Nanobody mutations against a Pyramidobacter SUI1 domain-containing protein

The surface covered by this nanobody lay mainly across two helices of a SUI1 domain-containing protein from Pyramidobacter, where a patch of leucines was bordered by charged and amide side chains. Every structure and change in binding described here was computed, and none was measured.

Target sequence: MGLSREPARLSAKEPSRADAEPARDHALETAPLRLFLERKGRSGKNVTRLAGLPSGERSSRLVKELKQNLGCGAAIEEEDVFFQGDQRARLSKLLKDLGARNVKIV

Starting nanobody: QVQLQESGGGLVQAGGSLRLSCVASGRGFLLARHVWFRQAPGKERKFVAAIYARKTEYAESVKGRFTISRDNAKNTVHLQMNSLKPEDTAVYYCHSSSSGDPGEYWGKGTQVTVSS

The two are predicted to dock like this:
Amino acid sequence: MGLSREPARLSAKEPSRADAEPARDHALETAPLRLFLERKGRSGKNVTRLAGLPSGERSSRLVKELKQNLGCGAAIEEEDVFFQGDQRARLSKLLKDLGARNVKIV
Amino acid sequence: QVQLQESGGGLVQAGGSLRLSCVASGRGFLLARHVWFRQAPGKERKFVAAIYARKTEYAESVKGRFTISRDNAKNTVHLQMNSLKPEDTAVYYCHSSSSGDPGEYWGKGTQVTVSS
Repeated sequence: MGLSREPARLSAKEPSRADAEPARDHALETAPLRLFLERKGRSGKNVTRLAGLPSGERSSRLVKELKQNLGCGAAIEEEDVFFQGDQRARLSKLLKDLGARNVKIV
Repeated sequence: QVQLQESGGGLVQAGGSLRLSCVASGRGFLLARHVWFRQAPGKERKFVAAIYARKTEYAESVKGRFTISRDNAKNTVHLQMNSLKPEDTAVYYCHSSSSGDPGEYWGKGTQVTVSS
């Protein structure tokens, strides 16, 4: 069911349609996020490992959004996410913008 | 590609309220800066309100009357406009941009007309 038959705009019973701030992402807020600079494989290419993301669909969406924002390749291996290049500073800022409070560059 | 679709415009008397919506399709919604602009006839396009993550910003002329918000599950940005004045009459445009994407994305606009 998509639309209400009587939209709230016509009823005094729904006084405000201003949305509250999006629900807190408590799992992300408390997650102990750690950013490691590593060299991958025999080629020695820099990668940034992000550890500590909560499991679940919200983290999968976050990874997709981070990858798109950074414009770099990324892969999830086990519970860690690997980003091409040294993305530590950029990831730290973006994760904090998304609500993370426990982000450390190791 | 990101596509933006505005809705909720219309004709309203001074003192009234309208709620604008902007549905974004495509990628990059959570980390984009979403902005409402407006353009009155014969005038340049002007900033109204912006939201990035959980931070909001307003033009002085609309503070206390307009509220920008977002629904991340529906990829939608809203502009609640209260205490409307005739000078709020304009086409309202939704805009989205992010630091990782060189493109800027604009909606087609929605007309808001406030009669005295």

Residues are numbered sequentially along each chain, without an antibody scheme. In the starting model, the binder's CDR1 supplied Leu31, which rested against target Glu65, Leu66, Asn69, Leu94 and Leu98, while binder Phe29 and Leu30 made backbone hydrogen bonds to Glu65. From CDR2, Tyr52 and Ala53 met target Asp97, and framework Asn72 and Asn75 hydrogen-bonded to target Arg61. Each candidate was built on the working design, the best found up to that point, and compared with it.

1. Modelling Y52R with S97E against the target placed the candidate far below the working design. Binder Tyr52 had lain against target Asp97 and hydrogen-bonded to it, whereas Ser97 in CDR3 had no lasting contact. Arginine might seem a natural partner for aspartate, but no reliable pose emerged. Loss of the tyrosine was the likelier cause, though the two mutations were not separated.

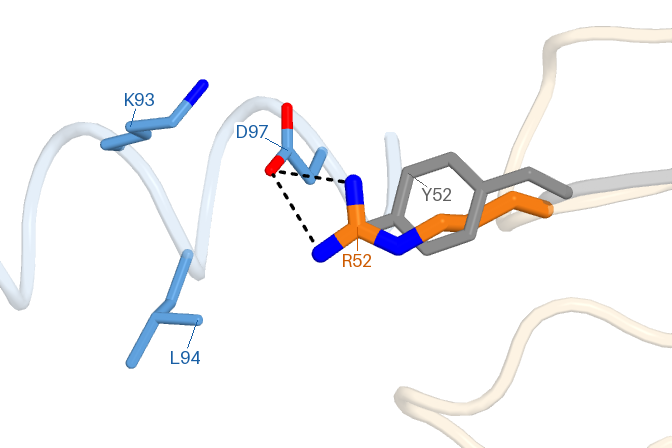
Y52R near target Lys93, Leu94 and Asp97, with the old side chain gray, the new one orange and target residues blue. These views use one predicted model apiece and draw its polar contacts as dashes; the text goes by what most predictions agree on, which may be fewer bonds.

2. All told, the R27N and R54H candidate was predicted to bind about as well as the working design, and it was not kept. Binder Asn27 leaned on target Gln68 as the arginine had. His54 removed a positive binder charge from beside target Arg101 but only grazed Asp97 and Gly99. The pose shifted, adding a backbone hydrogen bond from binder Gly28 to target Glu65. Neither arginine appeared essential.

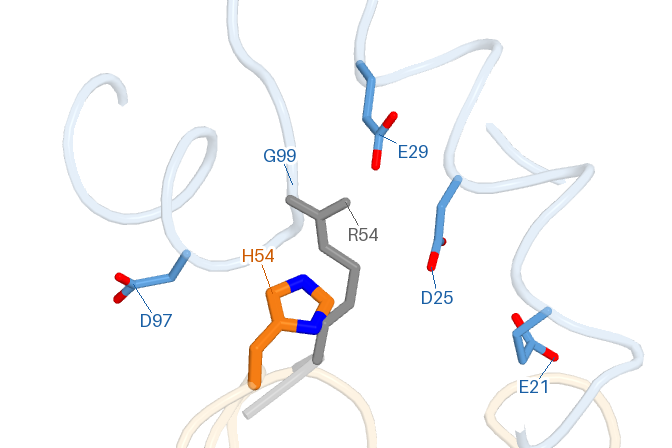
R54H with target Glu21, Glu29, Asp97 and Gly99.

3. For F29E with L30Y, the computed call was far worse. Both binder positions had held target Glu65 through the backbone, and Leu30 also lay against target Arg61. The candidate could not be placed with confidence. A carboxylate near Glu65 could have been repelled, or the tyrosine could have crowded the helix.

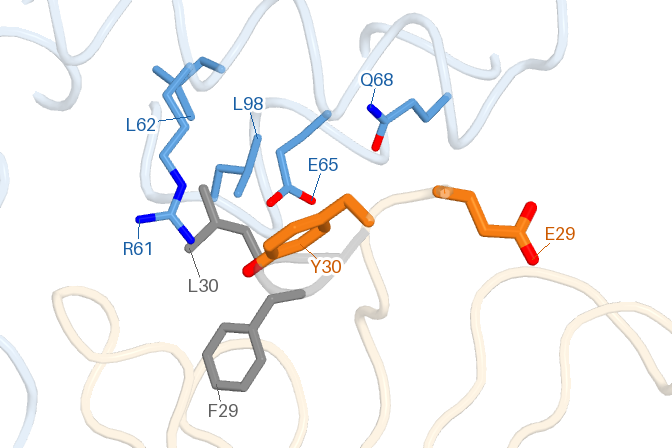
F29E and L30Y overlaid on the earlier pose, near target Arg61, Leu62 and Glu65.

4. With F29S, L30I and Y52F, predicted affinity seemed far lower, and the binding position became uncertain. These mutations touched both the CDR1 grip on target Glu65 and the CDR2 contact with target Asp97. Phenylalanine lacks the hydroxyl that lets tyrosine bond to a carboxylate, and isoleucine branches closer to the backbone than leucine, so even the conservative changes may have been costly.

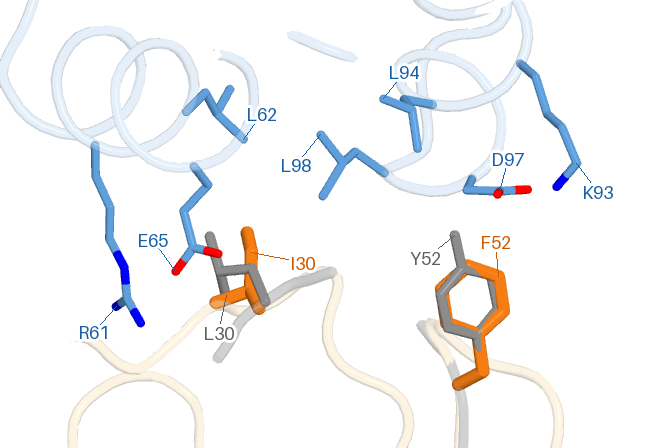
L30I and Y52F on the earlier pose, with target Arg61, Glu65 and Asp97.

5. The modelled interface after A32S was plausibly more stable, and this became the working design. Neither alanine nor serine at this CDR1 position made steady contact with the target. The pose shifted, however, and binder Arg54 gained a salt bridge to target Glu21. The benefit was presumably indirect, perhaps through the hydroxyl altering how the loop sat next to binder Leu31.

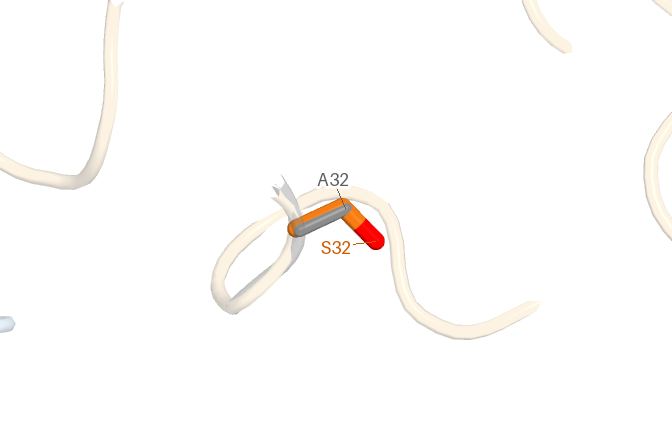
A32S, with no target residue close enough to be drawn.

6. The combination of G28R, Y52D and A53S was flagged in the prediction as probably far looser. Binder Gly28 had made a backbone hydrogen bond to target Gln68, while Tyr52 and Ala53 covered target Asp97. No dependable complex remained to inspect. Putting one aspartate opposite another was an obvious liability, although the bulky arginine in CDR1 could also have contributed.

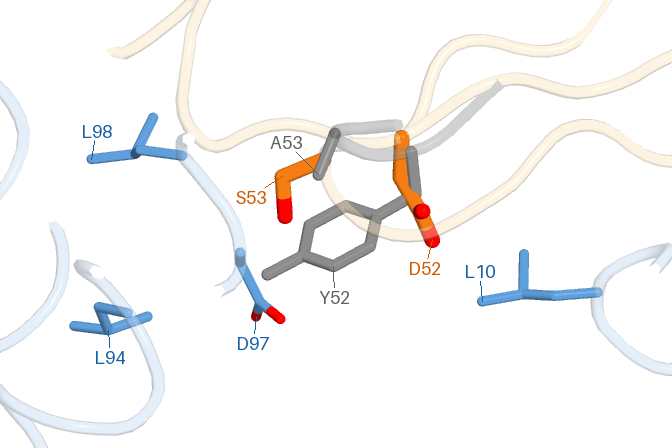
Y52D and A53S on the earlier pose, near target Leu94, Asp97 and Leu98.

7. The calculation put F29A with G100L far below the working design. Binder Phe29 had bonded to target Glu65 through its backbone, and Gly100 in CDR3 had just brushed target Gln68 and Asn69. The new contacts could not be trusted. Alanine retains the backbone groups, so any harm at position 29 may have come from losing the ring's support for the loop.

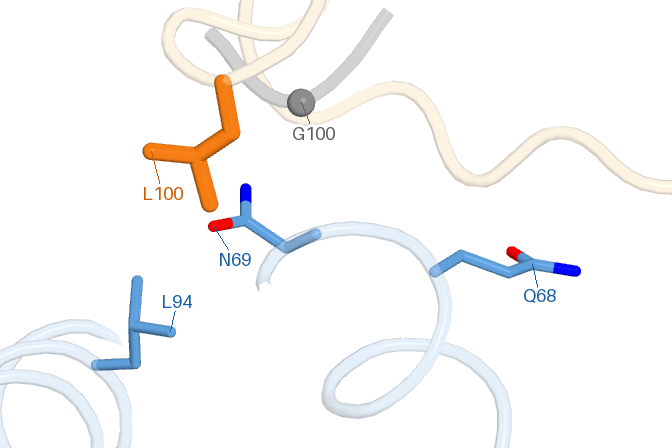
G100L on the earlier pose, with target Gln68, Asn69 and Leu94.

8. Taken together, G28L and A53G were predicted to weaken binding. Binder Leu28 lay against target Glu65, Gln68 and Asn69, replacing the glycine's backbone bond to Gln68. In CDR2, Gly53 scarcely reached target Asp97 and Leu98, having lost the methyl that suited the contact with Asp97. As the pose moved, binder Leu31 gained a backbone bond to target Glu65 and binder Arg54 met target Gly99, apparently without making up the loss.

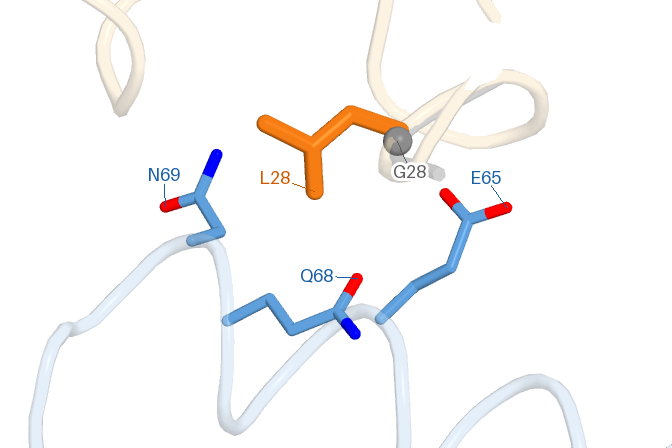
G28L beside target Glu65, Gln68 and Asn69.

9. For L31Y with K55V, the predicted verdict was far worse. Binder Leu31 had nestled among target Leu66, Leu94 and Leu98, and Lys55 in CDR2 had rested on target Leu10. The model found no convincing placement for the candidate. A longer, polar-tipped ring probably suited the leucine patch poorly, though a cost from the valine could not be excluded.

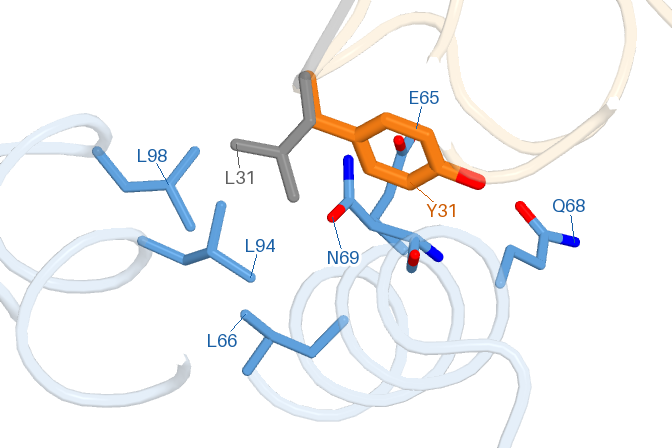
L31Y on the earlier pose, among target Leu66, Asn69, Leu94 and Leu98.

10. With R27L, G28H and E104Q, computed affinity appeared far lower. Binder Arg27 and Gly28 had both engaged target Gln68, by packing and by a backbone hydrogen bond respectively, while Glu104 in CDR3 had no steady partner. The resulting pose was too uncertain to interpret. Histidine may have restricted a turn that glycine made easily.

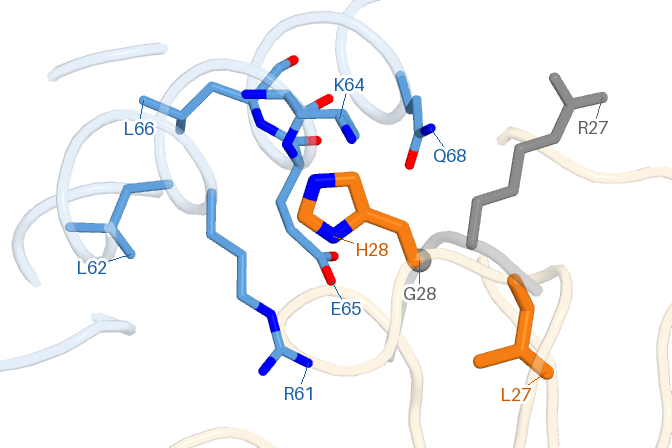
R27L and G28H on the earlier pose, near target Lys64, Glu65 and Gln68.

11. After R27N, G28S and S99H, the predicted interface was plausibly less stable. Binder Asn27 hydrogen-bonded to target Lys64, Ser28 to target Gln68, and the Leu31 backbone to target Glu65. His99 in CDR3 only skimmed target Asn69, as serine had. Against those gains, the salt bridge from binder Arg54 to target Glu21 disappeared. That loss, or giving up a flexible glycine, may have outweighed the new bonds.

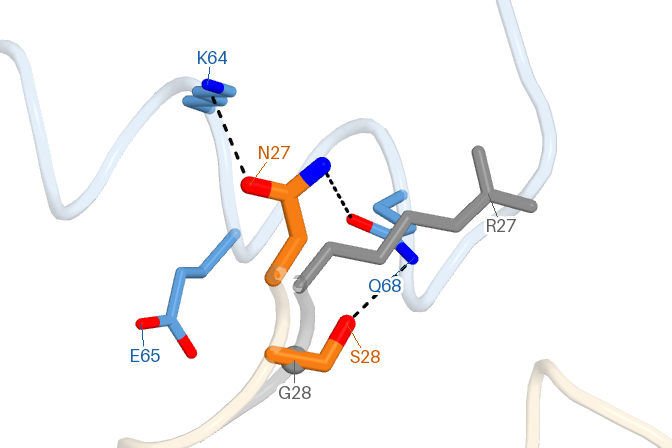
R27N and G28S with target Lys64, Glu65 and Gln68.

12. S99N came out as probably indistinguishable from the working design in predicted binding, and was not adopted. Like serine, this CDR3 asparagine made only glancing contact with target Asn69. The pose shifted and binder Arg27 left target Gln68, which suggested that this contact contributed little.

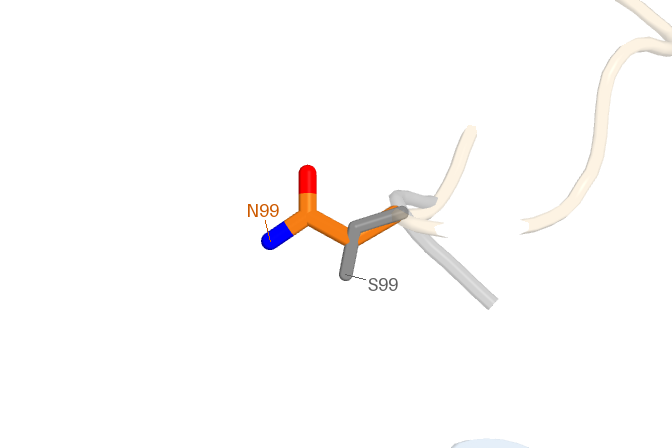
S99N, with no target residue within drawing distance.

13. Modelling ranked L31W with T56N far below the working design. Binder Leu31 had bridged the two target helices, whereas Thr56 in CDR2 had only brushed target Leu10 and Ser11. No credible binding geometry survived. The simplest reading was that an indole was too large for the leucine's seat, although it was not tested alone.

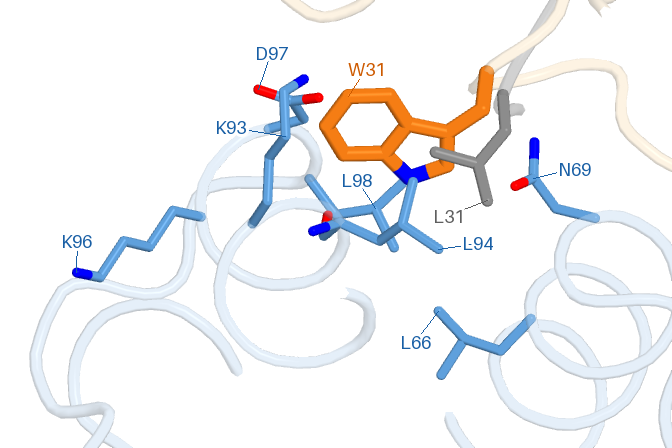
L31W on the earlier pose, among target Leu66, Leu94, Asp97 and Leu98.

14. Overall, the F29Y, L31I and A53T candidate was expected to bind far more weakly. The original binder residues had contacted target Glu65, the leucine patch and Asp97, and their replacements could not be located reliably. Isoleucine and threonine both branch next to the backbone, which may have spoiled a close fit. Chemical similarity was not enough when all three positions changed together.

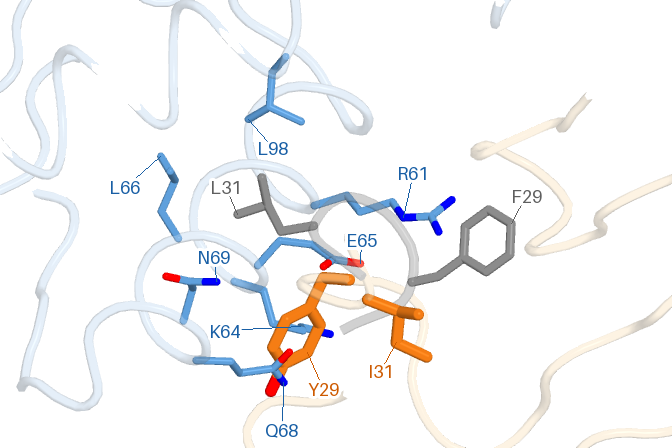
F29Y and L31I on the earlier pose, near target Glu65, Leu66 and Leu98.

15. For S98N, S99N and E104T, the computed call was better, and all three CDR3 mutations entered the working design. Binder Asn98 hydrogen-bonded to target Asn69, where the shorter serine had made no steady contact. Binder Asn99 still only grazed Asn69, and position 104 remained unengaged. The pose shifted, losing the bonds from binder Gly28 to target Gln68 and from binder Arg54 to target Glu21. The new amide pairing was an attractive explanation, but removing the charge at 104 could also have helped.

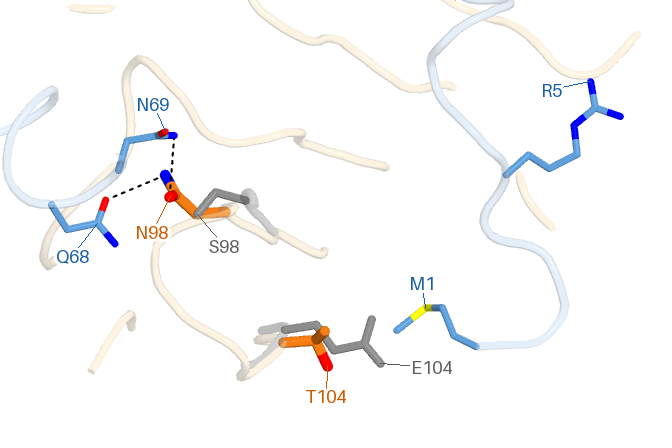
S98N and E104T with target Met1, Arg5, Gln68 and Asn69.

16. The modelled affinity of F29N with A53K seemed far lower than that of the working design. Binder Phe29 had bonded to target Glu65, and Ala53 had sat directly against target Asp97. Lysine offered a complementary charge, yet no trustworthy pose resulted. It may have lacked room, or CDR1 may have suffered without its phenylalanine.

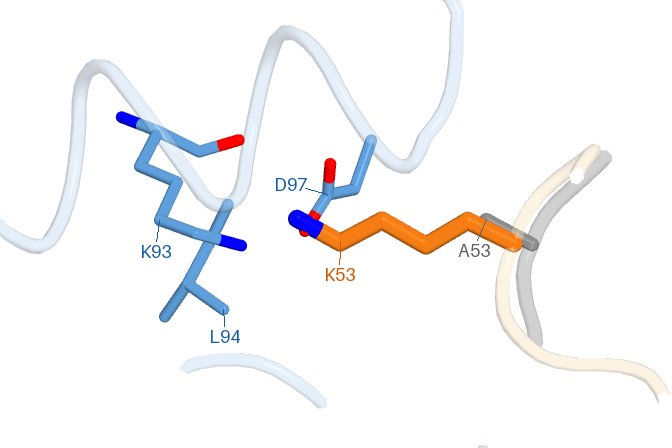
A53K on the earlier pose, beside target Lys93, Leu94 and Asp97.

17. The interface computed for F29K, R33H and G100D was plausibly far less stable. Of the old binder residues, Phe29 had held target Glu65 through its backbone, Arg33 in CDR1 had no persistent contact, and Gly100 had lightly touched target Gln68 and Asn69. Without a well-defined pose, the cause remained open, though replacing Phe29 was a feature shared with earlier large losses.

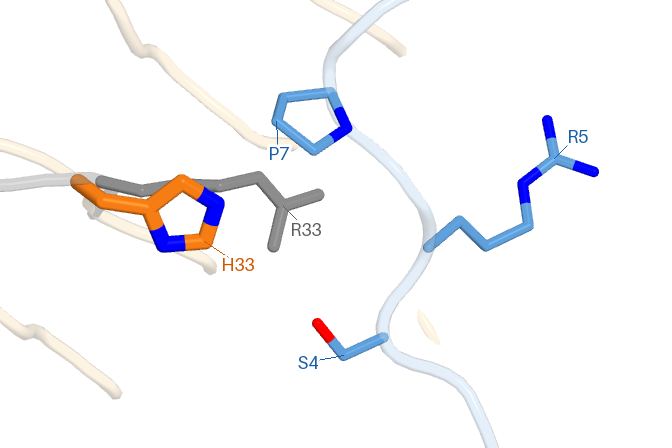
R33H on the earlier pose, near target Ser4, Arg5 and Pro7.

18. H95F with G100Q was flagged as probably tighter in the prediction, and both mutations were carried forward. Where glycine had hardly reached the target, binder Gln100 lay against target Gln68, Asn69 and Gly71 and hydrogen-bonded to the Asn69 backbone. Its length and terminal amide seemed suited to the end of this helix, where backbone carbonyls tend to be available. In the shifted pose, binder Asn99 also settled against target Asn69 and bonded to it. CDR3 position 95 made no steady contact before or after.

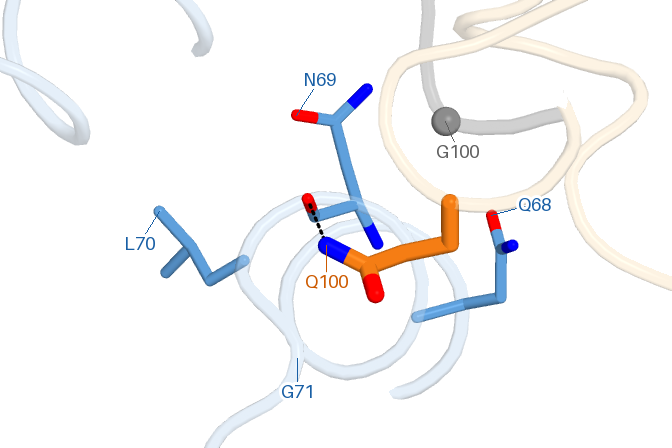
G100Q with target Gln68, Asn69, Leu70 and Gly71.

19. The calculation placed the reversion Q100G below the working design. Binder Gly100 again only skimmed target Gln68 and Asn69, and binder Asn99 lost its hold on Asn69. The pose moved, bringing binder Arg45 against target Leu3 and binder Phe95 against target Glu6, and adding a backbone bond from binder Leu31 to target Glu65, but these did not compensate. Because Phe95 stayed in place, this comparison isolated a predicted benefit from Gln100, which was retained.

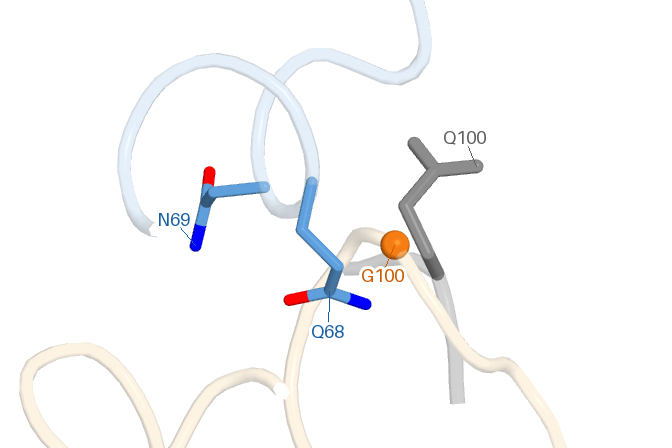
Q100G beside target Gln68 and Asn69.

The best design overall was candidate 18, carrying A32S, H95F, S98N, S99N, G100Q and E104T. It was predicted to bind far better than the starting nanobody, with moderate confidence in the modelled interface.

Final sequence: QVQLQESGGGLVQAGGSLRLSCVASGRGFLLSRHVWFRQAPGKERKFVAAIYARKTEYAESVKGRFTISRDNAKNTVHLQMNSLKPEDTAVYYCFSSNNQDPGTYWGKGTQVTVSS

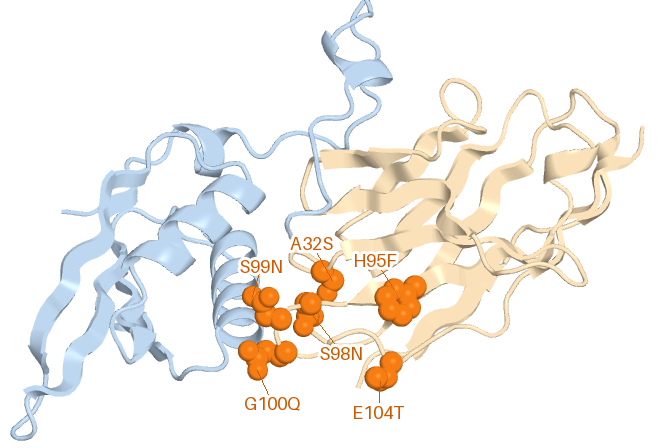
The final complex, with the target pale blue, the binder pale orange and side chains that differ from the start as orange spheres.

What the predictions favored on this target was a compact hydrophobic contact surrounded by hydrogen bonds. Binder Leu31 sat among target Leu66, Leu94 and Leu98, with Leu30 alongside and the CDR1 backbone at positions 29 and 30 bonded to target Glu65. Target Asp97 was best served by a tyrosine at binder position 52 and a small alanine at 53. At the periphery of the final model, binder Arg54 and Glu57 formed salt bridges with target Glu29 and Arg5 respectively, and the framework asparagines still held target Arg61.

The predictions also favored neutral amides in CDR3, with Asn98, Asn99 and Gln100 bonding to target Gln68 and Asn69. Of these, only Gln100 had a benefit demonstrated by a single mutation. Serine at binder position 32 was likewise favored on its own, apparently for an indirect reason.

Candidates fared worse in the predictions whenever they replaced binder Gly28, Phe29, Leu30, Leu31, Tyr52 or Ala53. Those mutations always came with others, so the individual requirements remained inferences. On that evidence, the predictions favored keeping this core intact, avoiding large rings at binder position 31 and charged replacements at 52 and 53, and reaching the end of the neighboring target helix with uncharged polar side chains.